Reshaping an Antibody Fv against Ribosomal Protein L38E

A lysine flanked by antibody aspartates marked one edge of a largely helical site on the 50S ribosomal protein L38E from Thermoproteota. All structures and binding outcomes described here were computed, and none came from an assay.

Target: MPKEVKTVEEFLEAAKRASECRVKKSYVYVKTENGVEKRPILKVKARTRRYLYTLKFEDYEKGLEFAKQLKDMVAKGEVCGGNLVVLDKDVEQQLS

Starting Fv: VH: QVQLVESGGGSVQPGRSLRLSCEASGFTVSDYSMHWVRQPPGKGLEWVSSIRPDSTDTAYADSVKGRFTISRDNARNSLYLQMNSLRLEDTAFYYCAKGLDSSYYYFNLMGYWGQGTLVTVSS VL: QSVLTQPPSASGTPGQRVTISCSGSSSNSGFFFVYWYQQLPGTAPKLLIYRNDDRPSGVPDRFSGSRSGTSASLAISGLRSEDEADYYCAAGVLTSVIITVFGTGTKVTVL

Predicted complex (target, then binder):
Amino acid sequence: MPKEVKTVEEFLEAAKRASECRVKKSYVYVKTENGVEKRPILKVKARTRRYLYTLKFEDYEKGLEFAKQLKDMVAKGEVCGGNLVVLDKDVEQQLS
Amino acid sequence: QVQLVESGGGSVQPGRSLRLSCEASGFTVSDYSMHWVRQPPGKGLEWVSSIRPDSTDTAYADSVKGRFTISRDNARNSLYLQMNSLRLEDTAFYYCAKGLDSSYYYFNLMGYWGQGTLVTVSS
Amino acid sequence: QSVLTQPPSASGTPGQRVTISCSGSSSNSGFFFVYWYQQLPGTAPKLLIYRNDDRPSGVPDRFSGSRSGTSASLAISGLRSEDEADYYCAAGVLTSVIITVFGTGTKVTVL
Repeated sequence: MPKEVKTVEEFLEAAKRASECRVKKSYVYVKTENGVEKRPILKVKARTRRYLYTLKFEDYEKGLEFAKQLKDMVAKGEVCGGNLVVLDKDVEQQLS
Repeated sequence: QVQLVESGGGSVQPGRSLRLSCEASGFTVSDYSMHWVRQPPGKGLEWVSSIRPDSTDTAYADSVKGRFTISRDNARNSLYLQMNSLRLEDTAFYYCAKGLDSSYYYFNLMGYWGQGTLVTVSS
Repeated sequence: QSVLTQPPSASGTPGQRVTISCSGSSSNSGFFFVYWYQQLPGTAPKLLIYRNDDRPSGVPDRFSGSRSGTSASLAISGLRSEDEADYYCAAGVLTSVIITVFGTGTKVTVL
């Protein structure tokens, strides 16, 4: 089941127990003076048996900074069972 | 060249306050996590407090929570530790330390250390 | 309360390999990335190893770190008299926030 977490700390607690983590680009619509804007956001997800814990970064660049750290943590075997899936090719390039 | 210079240490009685300062050079304080670590004379290291580049994101050891406040002045490129309600067990060398990497890295522990300033709390 | 336990002392002769363990409690060991610090007598600590096994520029490759399960280890190969110092591990620990915990410290003596 999907479950939203609000902080990096909550996400990392879930990621420590997770078998896999995922990075996904999404969009939100934001009201401005000039109408509705489509803005990118970044989601990180931690797959446990029961829940798919999701942390949302409304600031896309801050999301990329965390995702780079998450990639390093995964590569070092600290979280996510050592498994990371980046679901968007452009995000994958930005993390390289 | 990274340089961290602590000041503001001294001798005070229990219950009093001190403010420690750490002046940084060779890097921009706002770009890094910054830390206070203490060491009672002849004893081990004890983490006291950290502040992330976003100055509203702070953490404290349980032993100082509610009494100590970490802060940063980006214009002066300086880090501070306000120490209130001082106790005998707060006697220690206090080190200022710079996080290893810039910005948003969550496990960004001490990379560079100052030489410390002594705080003595005694009757 | 999270504790990183180290042996209080370790010793070796010049040229030997010395290892120092750093262990979290098995019941609450949610610690992340181990750092190692050397503290020579009368000086501030110096970073030796970061994020389990990485070495900063200027630290000799005879210092190495490793991480397995709830434990971490620092190895000093080719022990030298200048390695006589106190050594501390440190790690991030999750509570309601991320905090830092230091190990209890190990005095290394060169015989």

Numbering is sequential along each chain. Antibody residues are labelled HC (heavy chain) or LC (light chain), and unlabelled residues belong to the target. Each variant was made from the best design so far, called the reference, and compared with it.

The first variant combined HC S103Y, Y105F, Y106E and F107G in CDR-H3. HC S103 had made no lasting contact, and HC Y105 had grazed Q69. HC Y106 had rested on V8 and F66, with a backbone hydrogen bond to Q69, while HC F107 had covered L12 and M73. The predicted outcome was a large loss. No reliable pose emerged, plausibly because a carboxylate and a glycine could not replace aromatic rings on a nonpolar surface.

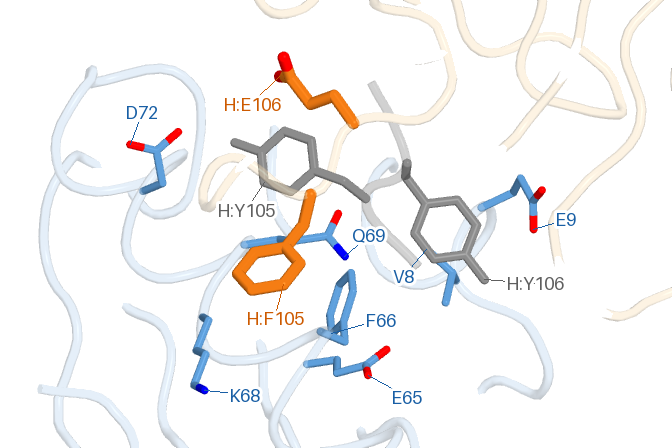
HC Y106E and Y105F are overlaid on the reference pose near V8, F66 and Q69, with old side chains gray, new ones orange and target residues blue. These views use one predicted model apiece and draw its polar contacts as dashes; the text goes by what most predictions agree on, which may be fewer bonds.

HC Y105W and F107V altered the ring skimming Q69 and the ring covering L12 and M73. The pair was predicted to reduce affinity sharply. Its placement was uncertain; valine may have been too short to fill the space phenylalanine left.

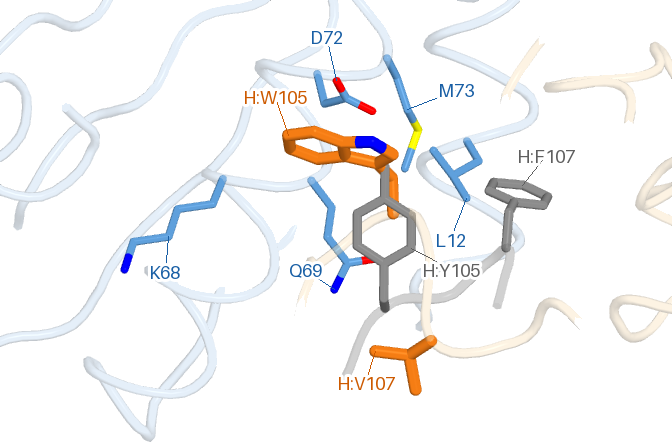
HC Y105W and F107V are overlaid on the reference pose near L12, Q69 and M73.

HC Y104R and LC F32R replaced a tyrosine at the fringe of Q69 and a phenylalanine lying against K16 and V79. With these arginines in place, the target was engaged far worse in the prediction. No dependable pose formed, perhaps because LC R32 traded nonpolar packing for a positive charge beside K16.

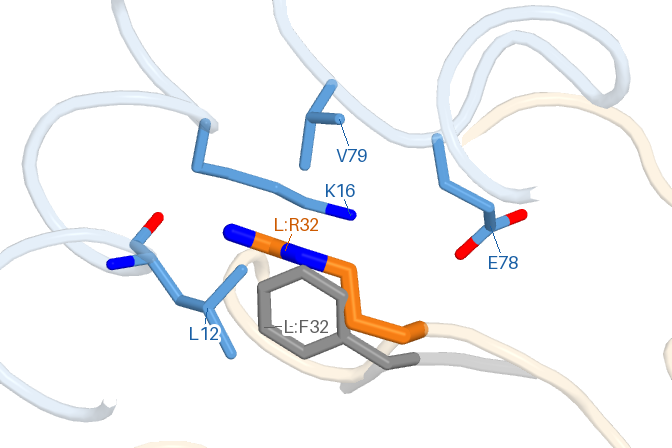
LC F32R is overlaid on the reference pose near L12, K16 and V79.

HC Y106R and LC R51G changed the ring on V8 and F66 and a residue with a backbone hydrogen bond to K76. The computed effect on binding was a reduction. In a different pose, HC R106 only brushed T7 and V8, and LC G51 made its backbone bond to K62. Losing the aromatic anchor may have let the antibody move.

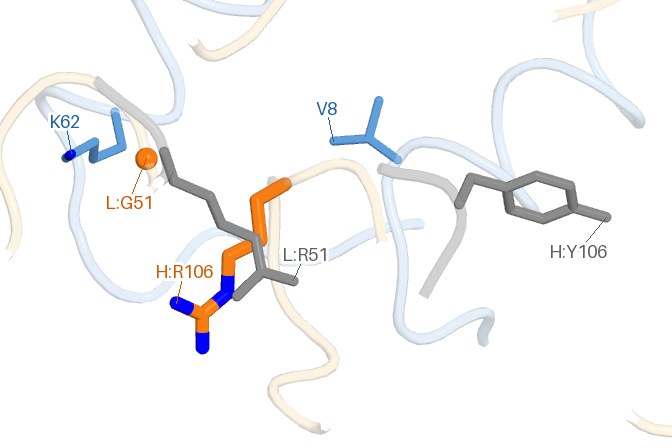
HC Y106R and LC R51G appear near V8 and K62, with the reference overlaid on the new pose.

HC Y104Q was combined with LC F32P, F33V and L94H. HC Y104 had grazed Q69, and LC F32 had contacted K16 and V79. LC F33 had lain across M73, K76 and E78, and LC L94 across E9, L12 and E13. For predicted binding, the set was very harmful. The pose was unresolved, probably because several packing surfaces were disturbed together.

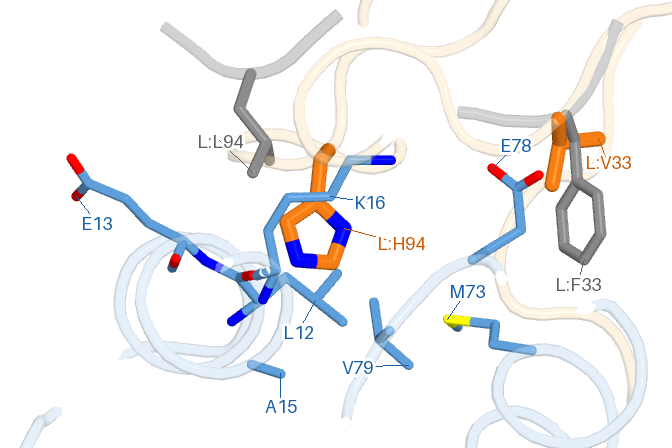
LC F33V and L94H are overlaid on the reference pose near L12, E13, M73 and E78.

LC F31T and S96G changed a residue with a backbone hydrogen bond to K16 and a serine just reaching E9. The prediction amounted to an improvement, and this variant became the reference. LC T31 kept the K16 bond, which evidently needed no ring, and LC G96 made a backbone hydrogen bond to E13. Glycine's flexibility may have permitted that bond, although either change could have supplied the gain.

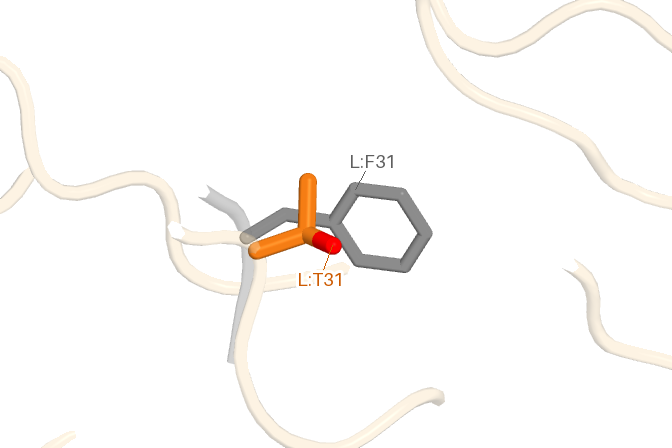
LC F31T is shown with no target residue close enough to be drawn.

HC Y106S was joined by LC N28D, F32Y and I98L. The old residues had, respectively, covered V8 and F66, brushed K16, pressed against K16 and V79, and contacted E9. The computed binding outcome was a heavy loss. No trustworthy pose was found. Serine probably left V8 and F66 uncovered, though the light-chain changes may have contributed.

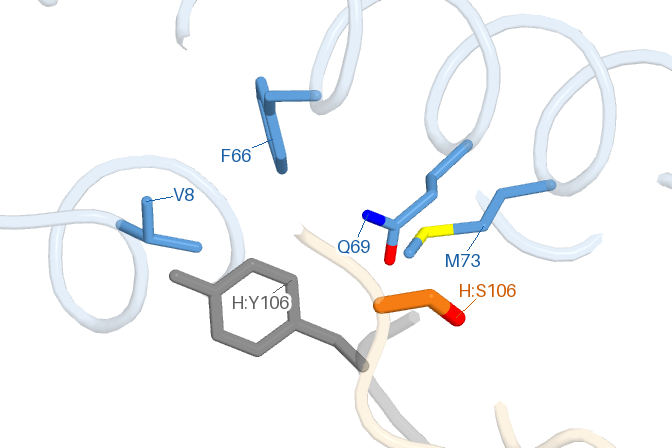
HC Y106S is overlaid on the reference pose near V8, F66 and Q69.

HC L100I changed a residue without persistent contact, while LC F33Y added a hydroxyl to the ring on M73, K76 and E78. Together they were predicted to enhance affinity, and both were carried forward. LC Y33 retained its packing and a backbone bond to E78, and added hydrogen bonds to D72 and the backbone of M73. LC D53 also settled against K76. HC I100 stayed out of contact, so the hydroxyl was the likelier, though untested, explanation.

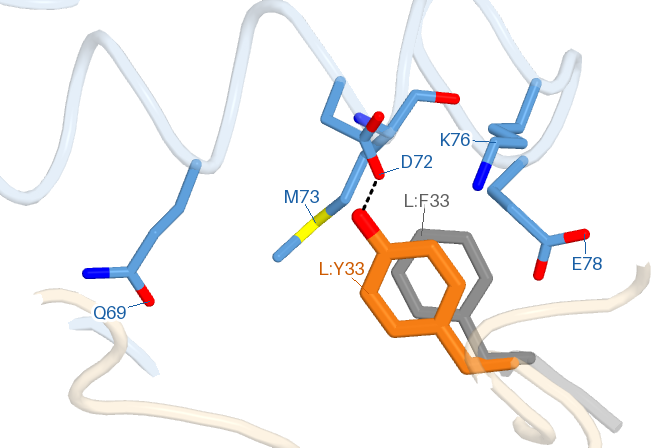
LC F33Y is shown among D72, M73, K76 and E78.

HC Y105W and L109D replaced a tyrosine now resting on Q69 and a leucine with no stable contact. The modelled target was engaged far worse than by the reference. The pose changed, with HC W105 against L12, E13, M73 and V79 and HC D109 still out of contact. The indole apparently occupied surface that other antibody residues had covered.

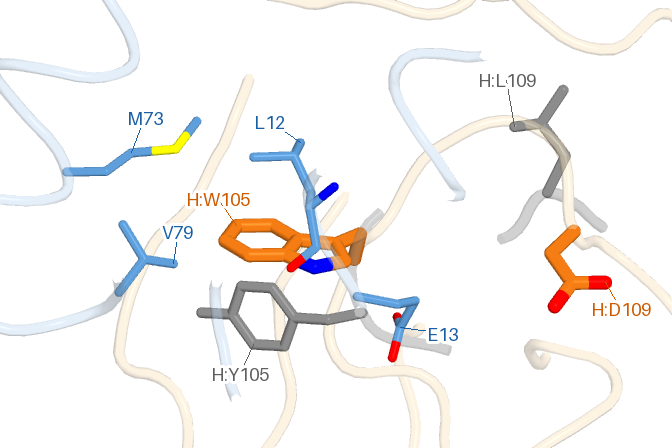
HC Y105W and L109D appear with L12, E13, M73 and V79, the reference overlaid on the new pose.

HC Y104K and Y106N were paired with LC Y33R and I98R. The old residues had, in order, skimmed Q69, covered V8 and F66, bonded to D72 and M73, and leaned on E9. The predicted effect on binding was a steep reduction. No clear pose remained, as might follow from removing well-packed rings in both chains.

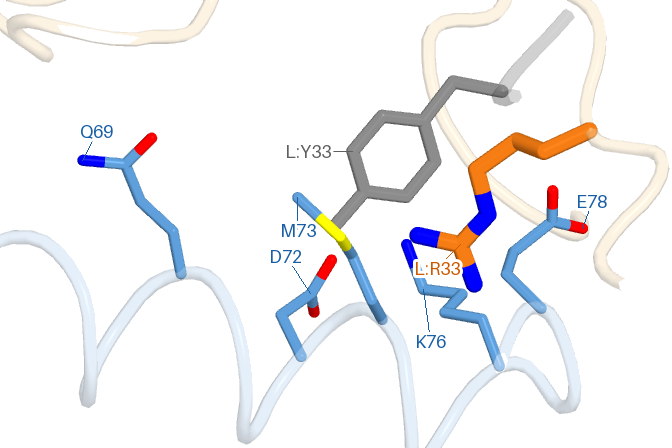
LC Y33R is overlaid on the reference pose near D72, M73 and K76.

LC Y33R and G96N altered the tyrosine bonded to D72 and M73 and the glycine bonded to E13. In the computation, this was severely harmful to binding. The antibody could not be placed reliably. Arginine might have paired with D72 or E78, but it would also have approached K76 and surrendered the ring's packing.

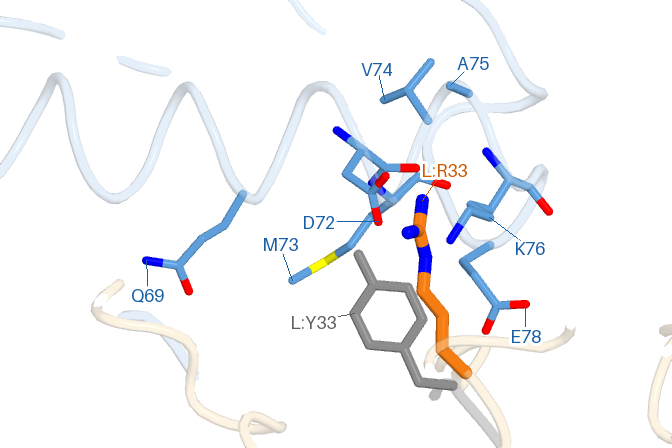
LC Y33R is overlaid on the reference pose among D72, M73, K76 and E78.

LC D53N and L94H changed an aspartate salt-bridged to K76 and the leucine spanning E9, L12 and E13. The predicted result was a major setback, with no credible pose. Neutralizing the aspartate would remove its ion pair, and histidine probably suited L12 less well than leucine had.

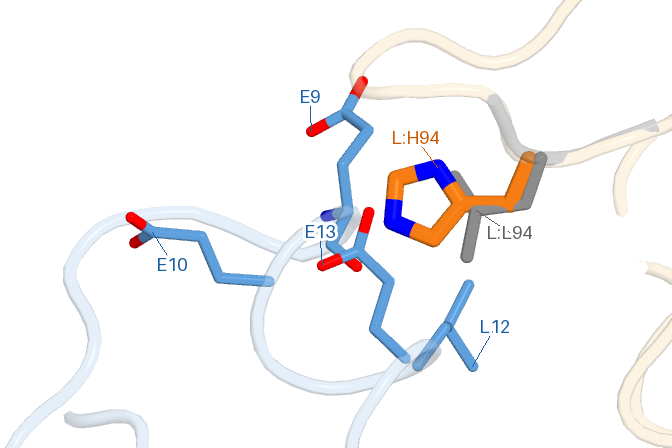
LC L94H is overlaid on the reference pose near E9, L12 and E13.

HC D54Q accompanied LC G30D, D54E and I98V. HC D54 had grazed K62 and LC G30 had grazed K16, while LC D54 had formed a salt bridge with K76 and LC I98 had contacted E9. The modelled binding outcome was a large loss. The pose shifted: LC V98 merely brushed Q69, and the other new residues held no contact. HC Y106 left F66 for E9, and LC D53 stopped packing against K76. Keeping the charge at LC 54 had not kept the bridge, suggesting that geometry also mattered.

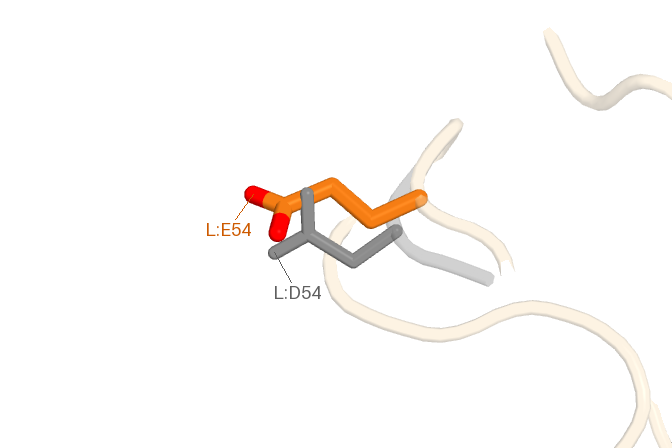
LC D54E appears with the reference overlaid on the new pose and no target residue close enough to be drawn.

HC Y105P and F107Y were combined with LC F32I and Y33F. The old residues had, respectively, contacted Q69, covered L12 and M73, lain against L12, K16 and V79, and bonded to D72 and M73. The variant was predicted to lower affinity greatly, and its pose was indeterminate. Removing the LC Y33 hydroxyl, adding one on a nonpolar patch, or constraining CDR-H3 with proline could each have contributed.

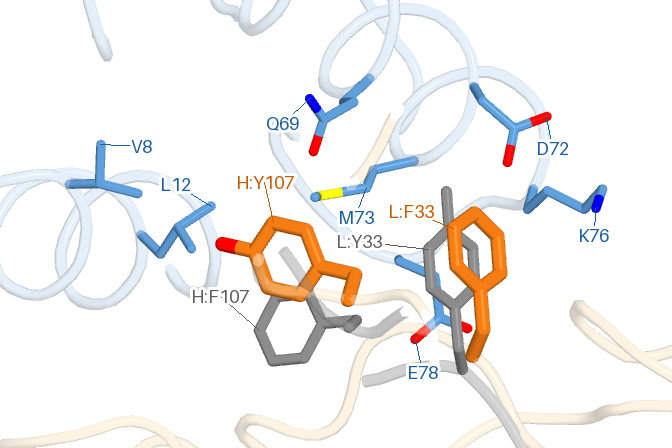
LC Y33F and HC F107Y are overlaid on the reference pose near L12, D72 and M73.

LC N52E and L94I replaced an asparagine hydrogen-bonded to E78 and the leucine on E9, L12 and E13. With both in place, predicted engagement was far worse. LC I94 kept the same partners, but LC E52 lay against K76 with its negative charge near E78. LC D53 lost its packing on K76, as did LC R67 on E78. Repulsion between the glutamates was the likelier cause.

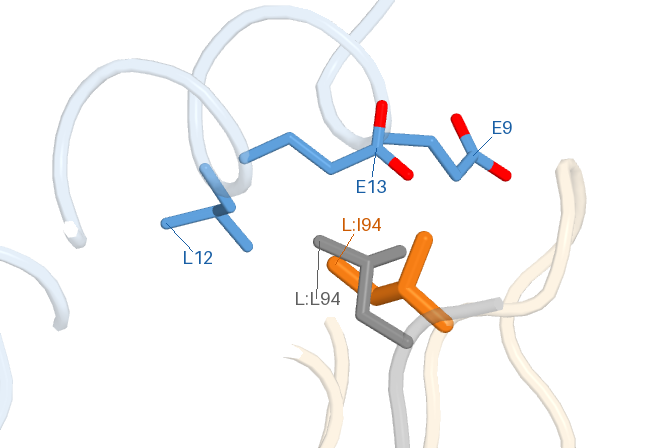
LC L94I is shown against E9, L12 and E13.

HC Y104N, Y105W and L109D were combined with LC G92D. HC Y104 had brushed Q69 and HC Y105 had rested on it, while the other two had no lasting contact. The computed effect on binding was an improvement, and the variant became the reference. HC N104 and W105 only grazed Q69, and neither aspartate held a contact. LC F32 gained M73, while LC Y33 lost E78 and LC D53 lost its packing on K76. HC Y105W and L109D had fared badly by themselves, so HC Y104N, LC G92D or both evidently changed their effect. The contacts did not explain how.

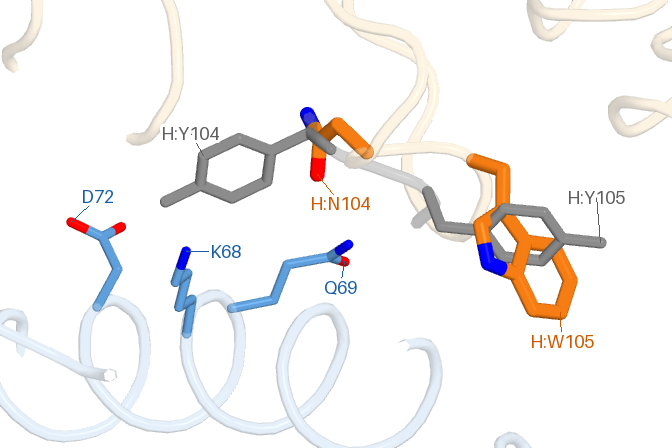
HC Y104N and Y105W are shown near K68, Q69 and D72.

This last variant was the best overall, with a confidently modelled interface and far better predicted binding than the start. It carried HC L100I, Y104N, Y105W and L109D, and LC F31T, F33Y, G92D and S96G.

Final Fv: VH: QVQLVESGGGSVQPGRSLRLSCEASGFTVSDYSMHWVRQPPGKGLEWVSSIRPDSTDTAYADSVKGRFTISRDNARNSLYLQMNSLRLEDTAFYYCAKGIDSSNWYFNDMGYWGQGTLVTVSS VL: QSVLTQPPSASGTPGQRVTISCSGSSSNSGTFYVYWYQQLPGTAPKLLIYRNDDRPSGVPDRFSGSRSGTSASLAISGLRSEDEADYYCAADVLTGVIITVFGTGTKVTVL

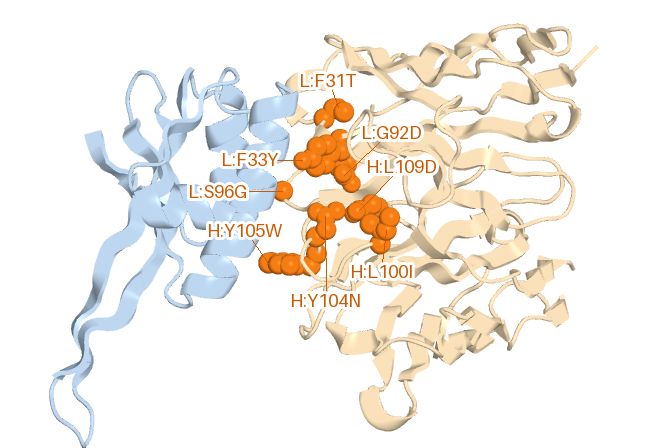
The final complex shows the target in pale blue, the antibody in pale orange and side chains that differ from the start as orange spheres.

The predictions favored a nonpolar center: aromatic rings at HC 106 over V8 and F66, at HC 107 over L12 and M73, and at LC 32 over L12, K16, M73 and V79, with leucine at LC 94 against E9, L12 and E13. At LC 33 they favored tyrosine, which could both pack and hydrogen-bond. Around this center they favored complementary polar groups, with the LC D53 and D54 carboxylates at K76, LC N52 and R67 at E78, and HC R52 at E9. They disfavored variants that put small or charged residues in place of the central rings, disturbed the K76 salt bridges, or set an acid beside E78. Because changes always came in groups, these preferences remain inferences from combinations.